Designing a minibinder against a bacterial transcriptional repressor

The target, a transcriptional repressor (or one domain of it) from Bacteria candidate phyla: MDNNFTENLKKAGYKITKPRLVLLGLLCKAKHPMSVKEIVKSIGSKKINQVTVYRILTAFKKAGIIAQVDFQAGCAYFEVRDNGDHHHIICTECKKVEDFVGCDYDALSNEALKQSNDFKKVMHHSFELFGICNTCILKQS

The starting minibinder, 94 residues long: QDPPLPFSETQMMFIVESIDDVMERLRGLSIARRYRYRGKTIIVRARRRIFRGRPYIFIIVNVDDITMYFRAPDDPDDFTFTGSPNGADLGFNQ

Backbone model:
């Protein structure tokens, strides 16, 4: 279990239980955001049911420990929220995911706040790109 | 083991939030609350029951015409949840 995730759960008022630690550990190790189906498959459906996964994910999201990512694939994906500019590009054909960095979020947020009449602070953001990977482009040519 | 759910994952996240809200507000034996989510009406009904000698909360969720059943321990420290489109699987008919 990396960093102070356990401390963040305690600060949010959640008891540290084994299923919560297992799920958080899985998300910390994951190379890409995971869907509920992938989480259940990875932990084992005999060890955890999908409804309990939804309840844990809802609690983690409310506590600010994870973020929900919309890959526009008809299901929700989840990853550990970190303070780095870590984003994704997704192939719309085969759903291959690659990570990228270098988004100037602070500049974009400041510009949005300058234009805003009613907002003083940005709490968080999400930024995903959608494209077609080289493999899928070659199939189309 | 787990039956397929009749709701999308985003609907499930909202349903679970709604169930938790209902369970926090449950003071007596039962409660019902109504929610709106992306044009759908969600009704959550919860009732305390003793089942096989242990206290549970039995929950019925309707999203428009679709019904789903849940059972949770009546224990704020036990986060486990069981859900099924068939209430008999969870003991609703006993």
């Amino acid at each position: 279990m990396d960093n102070n995730f356990t401390e963040n759960l305690k600060k949010a008022g959640y008891k540290i239980t084994k299923p919560r630690l297992v799920l958080l550990g899985l998300l910390c190790k994951a190379k890409h955001p995971m869907s509920v189906k992938e989480i259940v498959k990875s932990i084992g459906s005999k060890k955890i049911n999908q409804v309990t996964v939804y309840r844990i994910l809802t609690a983690f999201k409310k506590a600010g420990i994870i973020a929900q990512v919309d890959f526009q694939a008809g299901c929700a994906y989840f990853e550990v929220r970190d303070n780095g500019d870590h984003h994704h590009i997704i192939c719309t054909e085969c759903k291959k995911v690659e990570d990228f960095v270098g988004c100037d979020y602070d500049a974009l947020s400041n510009e949005a706040l300058k234009q805003s009449n009613d907002f003083k602070k940005v709490m968080h953001h999400s930024f995903e790109l959608f494209g077609i990977c080289n493999t899928c482009i070659l199939k189309q040519s | 083991q787990d039956p397929p759910l009749p709701f999308s994952e985003t609907q499930m996240m909202f349903i679970v939030e709604s169930i938790d809200d209902v369970m926090e507000r449950l003071r007596g034996l039962s409660i019902a609350r109504r929610y709106r989510y992306r044009g759908k009406t969600i009704i959550v009904r919860a009732r305390r029951r003793i089942f096989r000698g242990r206290p549970y909360i039995f929950i019925i969720v309707n999203v428009d015409d679709i019904t789903m059943y849940f059972r949770a321990p009546d224990d704020p420290d036990d986060f486990t949840f069981t859900g099924s489109p068939n209430g008999a699987d969870l003991g609703f008919n006993q």

The site centred on a target helix carrying V51, Y54, R55 and T58. The binder's first helix lay against it, presenting E9, M12, M13, V16, E17 and D20. A binder loop holding D77, F79 and F81 met the same target helix and reached across to target K15 and R20, while the binder's N-terminal tail touched target N49, Q50 and V51.

All structures and binding outcomes here were computed, not measured. Each step altered the working design, meaning the best one so far, and was compared with it.

Step 1. M12H, M13E and F81R together scored far below the starting design. Binder M12 and M13 had packed against target Y54, and F81 against target V51 and R55. The variant could not be placed with confidence. Putting polar or charged groups into these packing positions probably hurt, though no single change could be blamed.

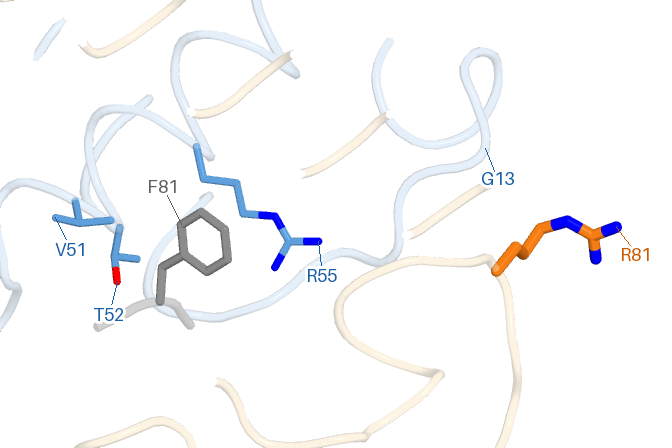
F81R laid onto the earlier pose near target V51, T52 and R55, with the old side chain gray, the new one orange and target residues blue. Only one of the repeated predictions is pictured each time, with dashes for its possible hydrogen bonds; a bond that most other predictions lack is treated as absent in the text.

Step 2. With M13F and T80S, the modelled interaction got much weaker. Binder M13 had nestled among target Y54, L57, T58 and F78, whereas loop residue T80 only grazed the target. No reliable pose emerged. A rigid ring may fit poorly where flexible methionine sat, but the two changes were not separated.

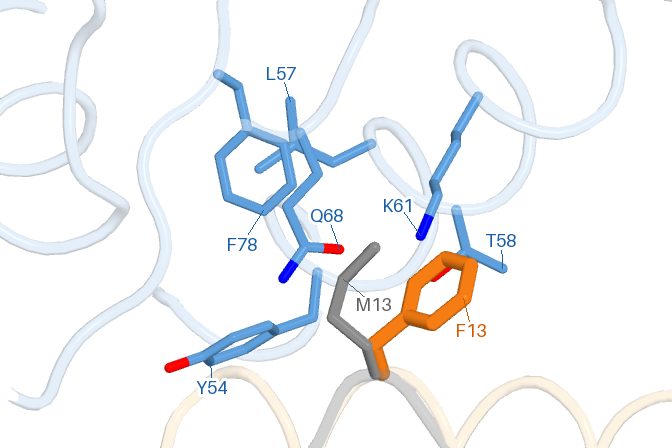
M13F laid onto the earlier pose among target Y54, L57, T58 and F78.

Step 3. M13S alone made the design less likely to bind, by the model, and left its placement uncertain. Serine is short and polar, so it presumably could not replace methionine's hydrophobic packing on target Y54, L57 and F78.

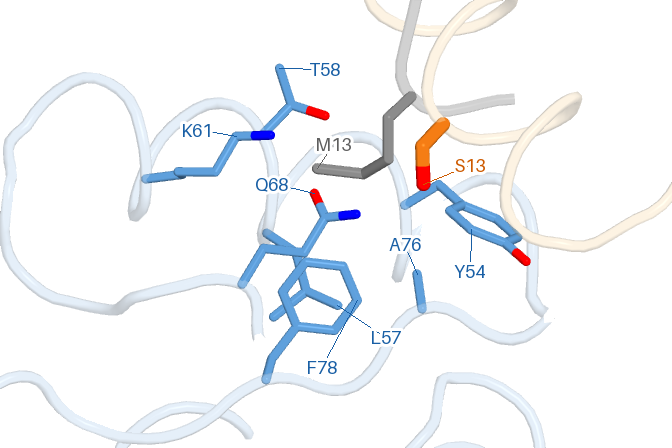
M13S beside target Y54, L57, T58 and F78.

Step 4. E9V with M13Y scored far below the working design, with no dependable pose. Binder E9 had hydrogen-bonded to the backbone of target A76, which a valine side chain cannot do. Tyrosine may also have been too bulky for the space around M13.

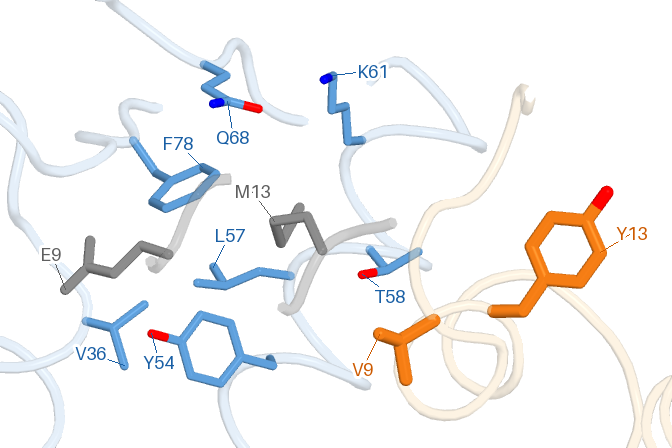
E9V and M13Y laid onto the earlier pose near target V36, Y54, L57 and F78.

Step 5. D2M weakened the modelled interaction. In the binder's tail, D2 had rested on target N49 and hydrogen-bonded to the backbone of target Q50. Methionine is a poor hydrogen-bond partner and may have let the tail slip, although the variant's structure was too uncertain to show this.

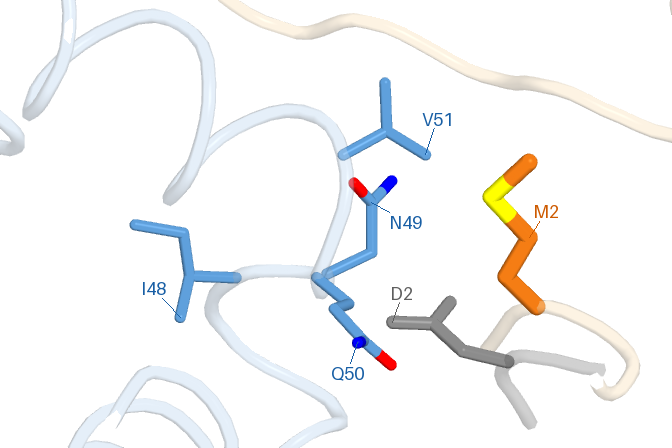
D2M beside target I48, N49, Q50 and V51.

Step 6. G83Y made the design more likely to bind, by the model, and was carried forward. Glycine, on the binder's fifth strand, had scarcely reached target V51, and tyrosine now packed against it. Covering this hydrophobic side chain apparently outweighed the loss of a hydrogen bond between the backbone of binder P3 and target Q50.

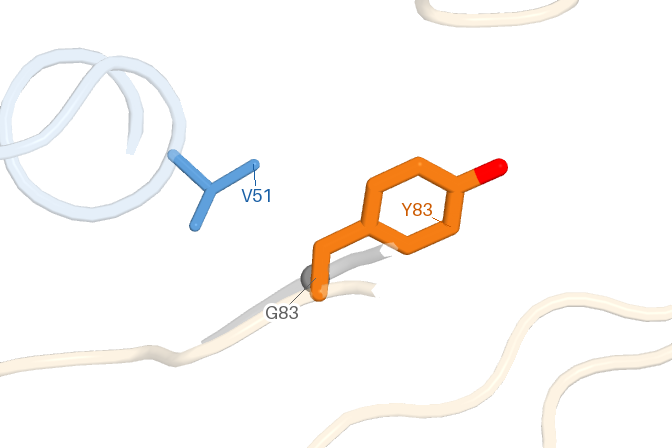
G83Y beside target V51.

Step 7. E9I and T10H scored far below the new working design, and the model settled on no clear pose. Binder E9 had packed on target Y54 and C75 and bonded to the target backbone at A76, while T10 only brushed target Q68. Losing that bond was a plausible cause, but histidine could have contributed.

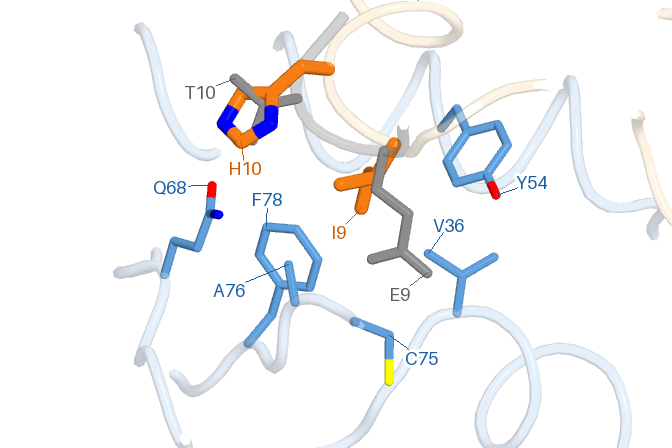
E9I and T10H near target Y54, Q68, C75 and A76.

Step 8. After L5R, the modelled interaction got weaker. The tail's leucine had lain against target Q50, V51 and Y54, but arginine found no lasting contact. Binder D2 also lost its hold on target N49 and Q50, suggesting that leucine helped pin the tail down.

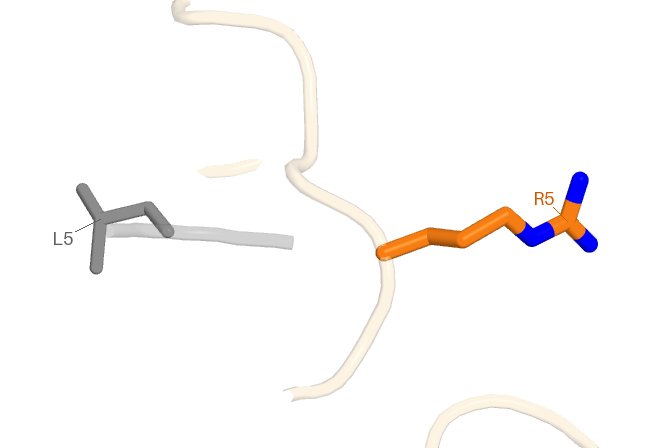
L5R, with the old binder laid onto the new pose and no target residue close enough to draw.

Step 9. M12V with M13H left the design less likely to bind, by the model. Valine still touched target Y54, as did histidine, but position 13 no longer reached target L57, T58 or F78. The tail's contacts shifted too. The smaller footprint at 13 seemed the likelier cause, without being tested separately.

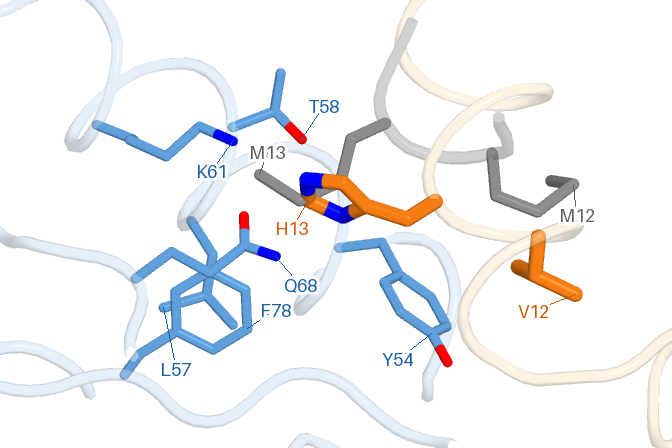
M13H and M12V near target Y54, L57, T58 and F78.

Step 10. P76Q and F81E scored far below the working design and gave no trustworthy structure. Binder P76 had made no consistent target contact, whereas F81 had packed on target V51 and R55. Glutamate may have been a poor packing partner despite the nearby arginine, or removing proline may have loosened the loop.

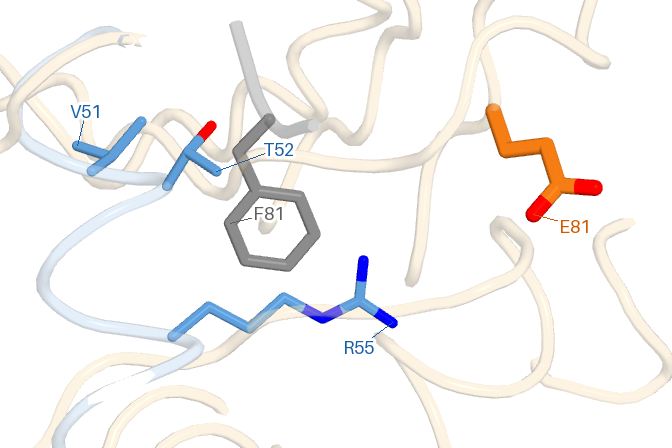
F81E laid onto the earlier pose near target V51, T52 and R55.

Step 11. M13A, V16E and F81L made the modelled interaction much weaker, leaving the pose unresolved. Alanine removed most of the side chain at 13, and glutamate put a charge where binder V16 had packed on target Y54 and R55. The effect of leucine in the loop could not be read from this combination.

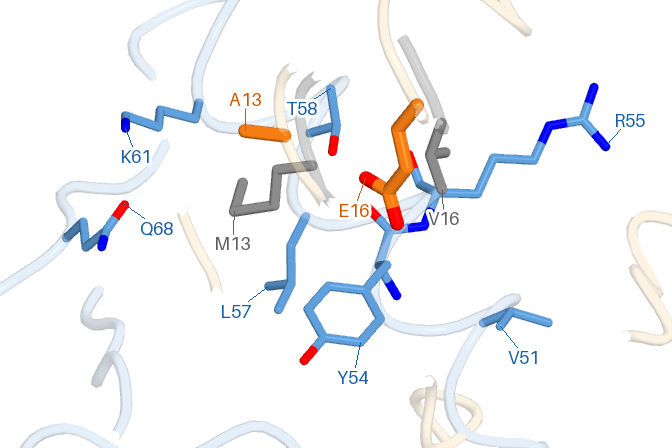
M13A and V16E laid onto the earlier pose near target Y54, R55, L57 and T58.

Step 12. E17D and F81L scored above the working design, and both were kept. Aspartate preserved the helix's contact with target T58 and added a salt bridge to target K62. Leucine packed on target V51 and R55 as phenylalanine had, its backbone still bonding to target N49 and T52. Either change could have supplied the gain, but position 81 evidently did not need an aromatic ring.

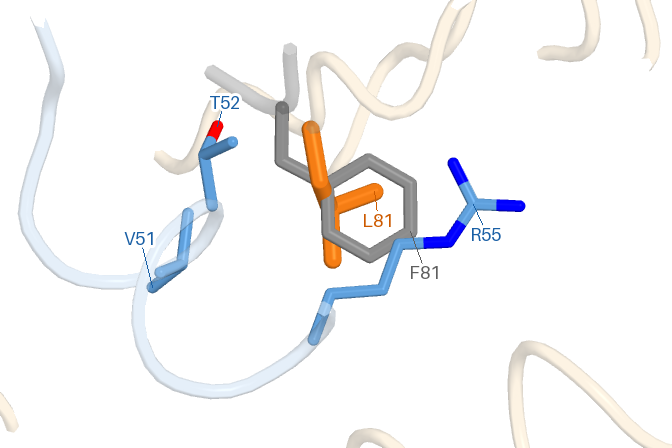
F81L beside target V51, T52 and R55.

Step 13. With E9F and M23R, the design was far less likely to bind, by the model, and had no convincing pose. Phenylalanine could not supply binder E9's hydrogen bond to target A76. Binder M23 had only skimmed target R55, but an arginine there may have been repelled by it.

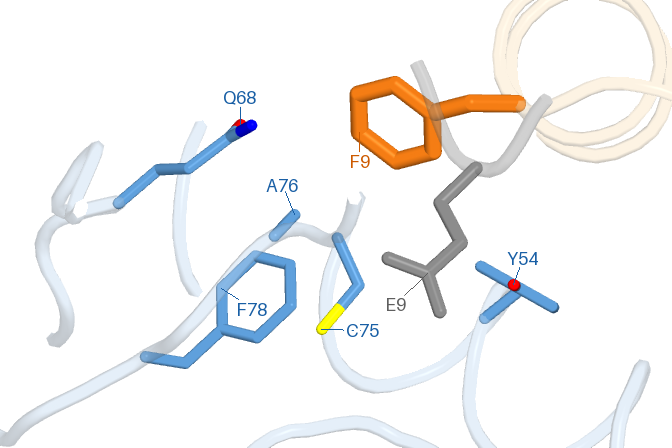
E9F laid onto the earlier pose near target Y54, C75 and A76.

Step 14. D2S, L5N and F79Q scored far below the working design. They altered the tail's anchors on target Q50 and its neighbours, and removed a ring that had packed on target R20, R55 and I56. With no reliable placement for the variant, the damage could not be traced to either region.

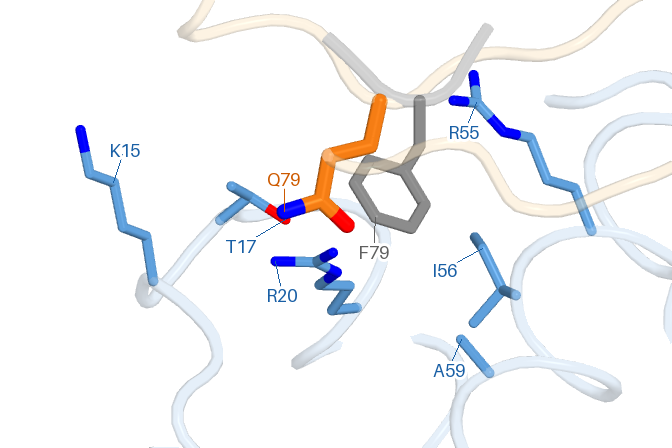
F79Q laid onto the earlier pose near target R20, R55 and I56.

Step 15. F79D, T80R and T82D greatly weakened the modelled interaction, and the pose was uncertain. Both binder threonines had made only glancing contact. Losing the ring at 79, bringing a positive charge near target R55, or placing aspartate in a strand could each have played a part.

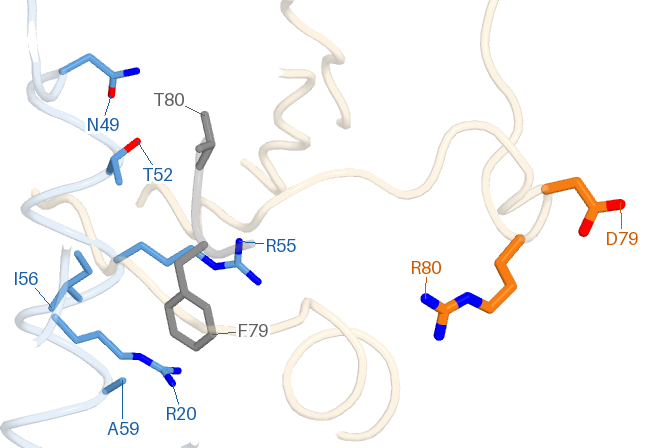
F79D and T80R laid onto the earlier pose near target R20, T52, R55 and I56.

Step 16. F79D by itself scored below the working design. Aspartate formed a salt bridge with target R20 but gave up packing on target R55 and I56. Binder D77 also lost its salt bridge to target K15, and D2 its hydrogen bond to target Q50. The new charge pair apparently did not cover those losses.

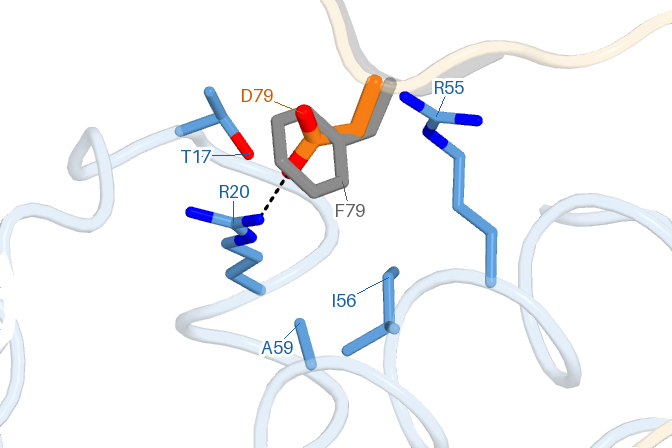
F79D beside target R20, R55, I56 and A59.

Step 17. D17E, D20M and F79D made the design more likely to bind, by the model, and all three were carried forward. Restoring glutamate at 17 dropped that position's salt bridge to target K62. Methionine at 20 traded a salt bridge with target R55 for broader packing across target R55, T58 and A59. Binder D79 paired with target R20 and touched target I56, while binder S8 and E9 gained contacts with target G74. Since F79D had lost on its own, context mattered: perhaps methionine made up for the hydrophobic packing that left with the ring.

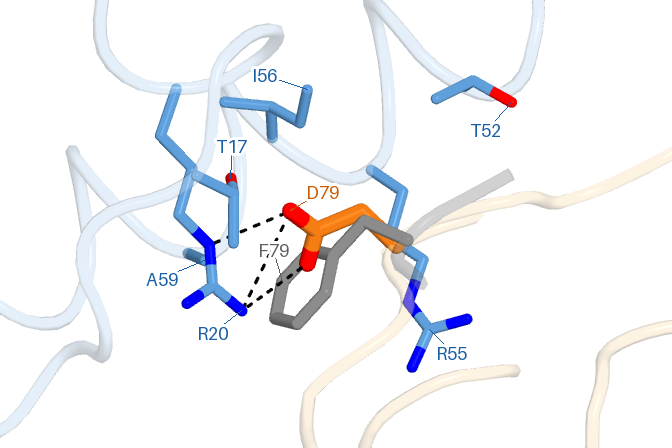
F79D among target T17, R20, T52, R55 and I56.

Step 18. With D79R, the modelled interaction got much weaker. The salt bridge to target R20 and the packing on target R20 and I56 disappeared, and the residue made only a backbone hydrogen bond to target R55. Repulsion between the new arginine and the target's own was the natural explanation.

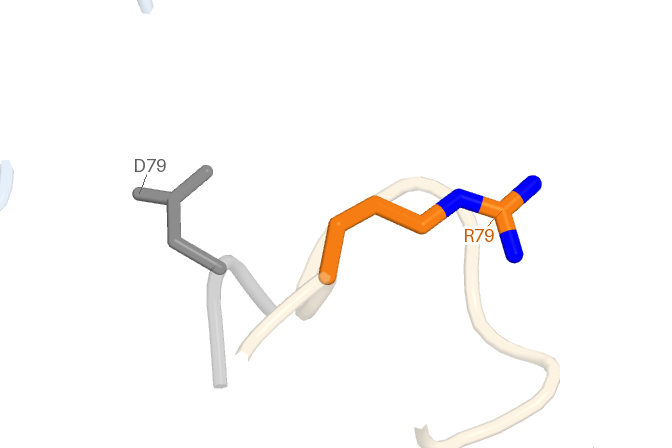
D79R, with the old binder laid onto the new pose and no target residue near enough to show.

Step 19. L81H scored about level with the working design, so leucine stayed. Histidine kept the packing on target V51 and R55, and its backbone still bonded to target N49 and T52. Contacts gained and lost elsewhere, mostly in the same loop, seemed to balance.

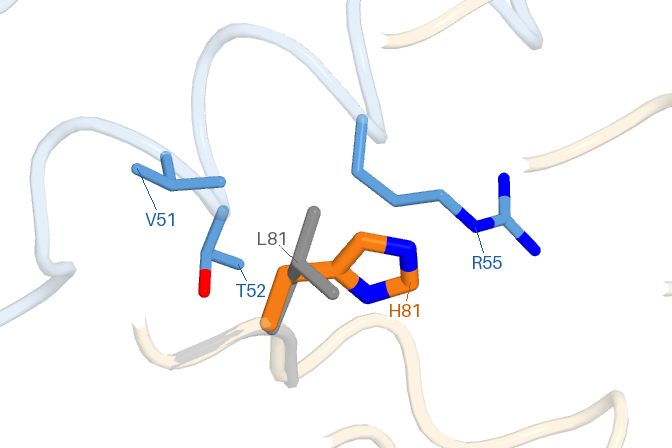
L81H beside target V51, T52 and R55.

The best design overall came from step 17: QDPPLPFSETQMMFIVESIMDVMERLRGLSIARRYRYRGKTIIVRARRRIFRGRPYIFIIVNVDDITMYFRAPDDPDDDTLTYSPNGADLGFNQ

It differed from the start by D20M, F79D, F81L and G83Y, scored far above it, and had a confidently predicted interface.

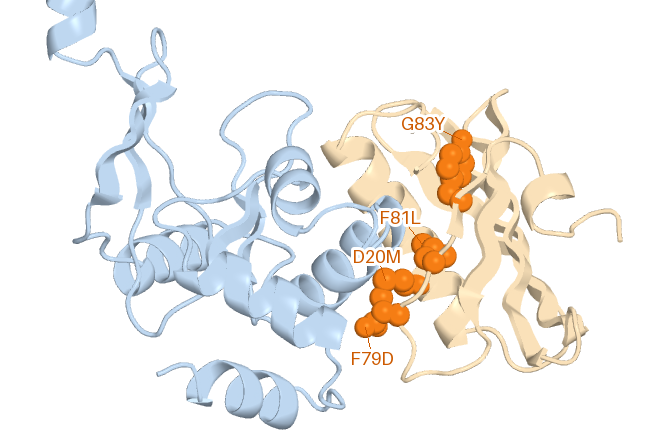
The final complex, with the target pale blue, the binder pale orange and side chains that differ from the start as orange spheres.

For this target, the predictions favored a binder helix with a hydrophobic face, formed by M12, M13, V16 and M20, over the target surface around Y54, R55 and T58. Position 13 appeared to need a long, flexible, nonpolar side chain. Every variant with a small, charged or aromatic residue there scored lower, although only serine was tried alone. Glutamate at binder position 9 offered hydrogen bonds to the target backbone, and hydrophobic replacements, always made alongside another change, fared badly.

In the binder loop, the predictions favored aspartate at 79 facing target R20, but only in the design that also carried M20 and E17; in the preceding design, phenylalanine did better. Arginine at 79 was strongly disfavored. Position 81 accepted phenylalanine, leucine or histidine, all of which packed on target V51 and R55, while combinations that put arginine or glutamate there scored far lower.

At the edges, the model preferred tyrosine to glycine at binder position 83, where it covered target V51, and a tail held by hydrogen bonding from D2 and packing from L5. Overall, it favored nonpolar cover for the target helix, bordered by acidic side chains, with positive charge kept away from target R20 and R55.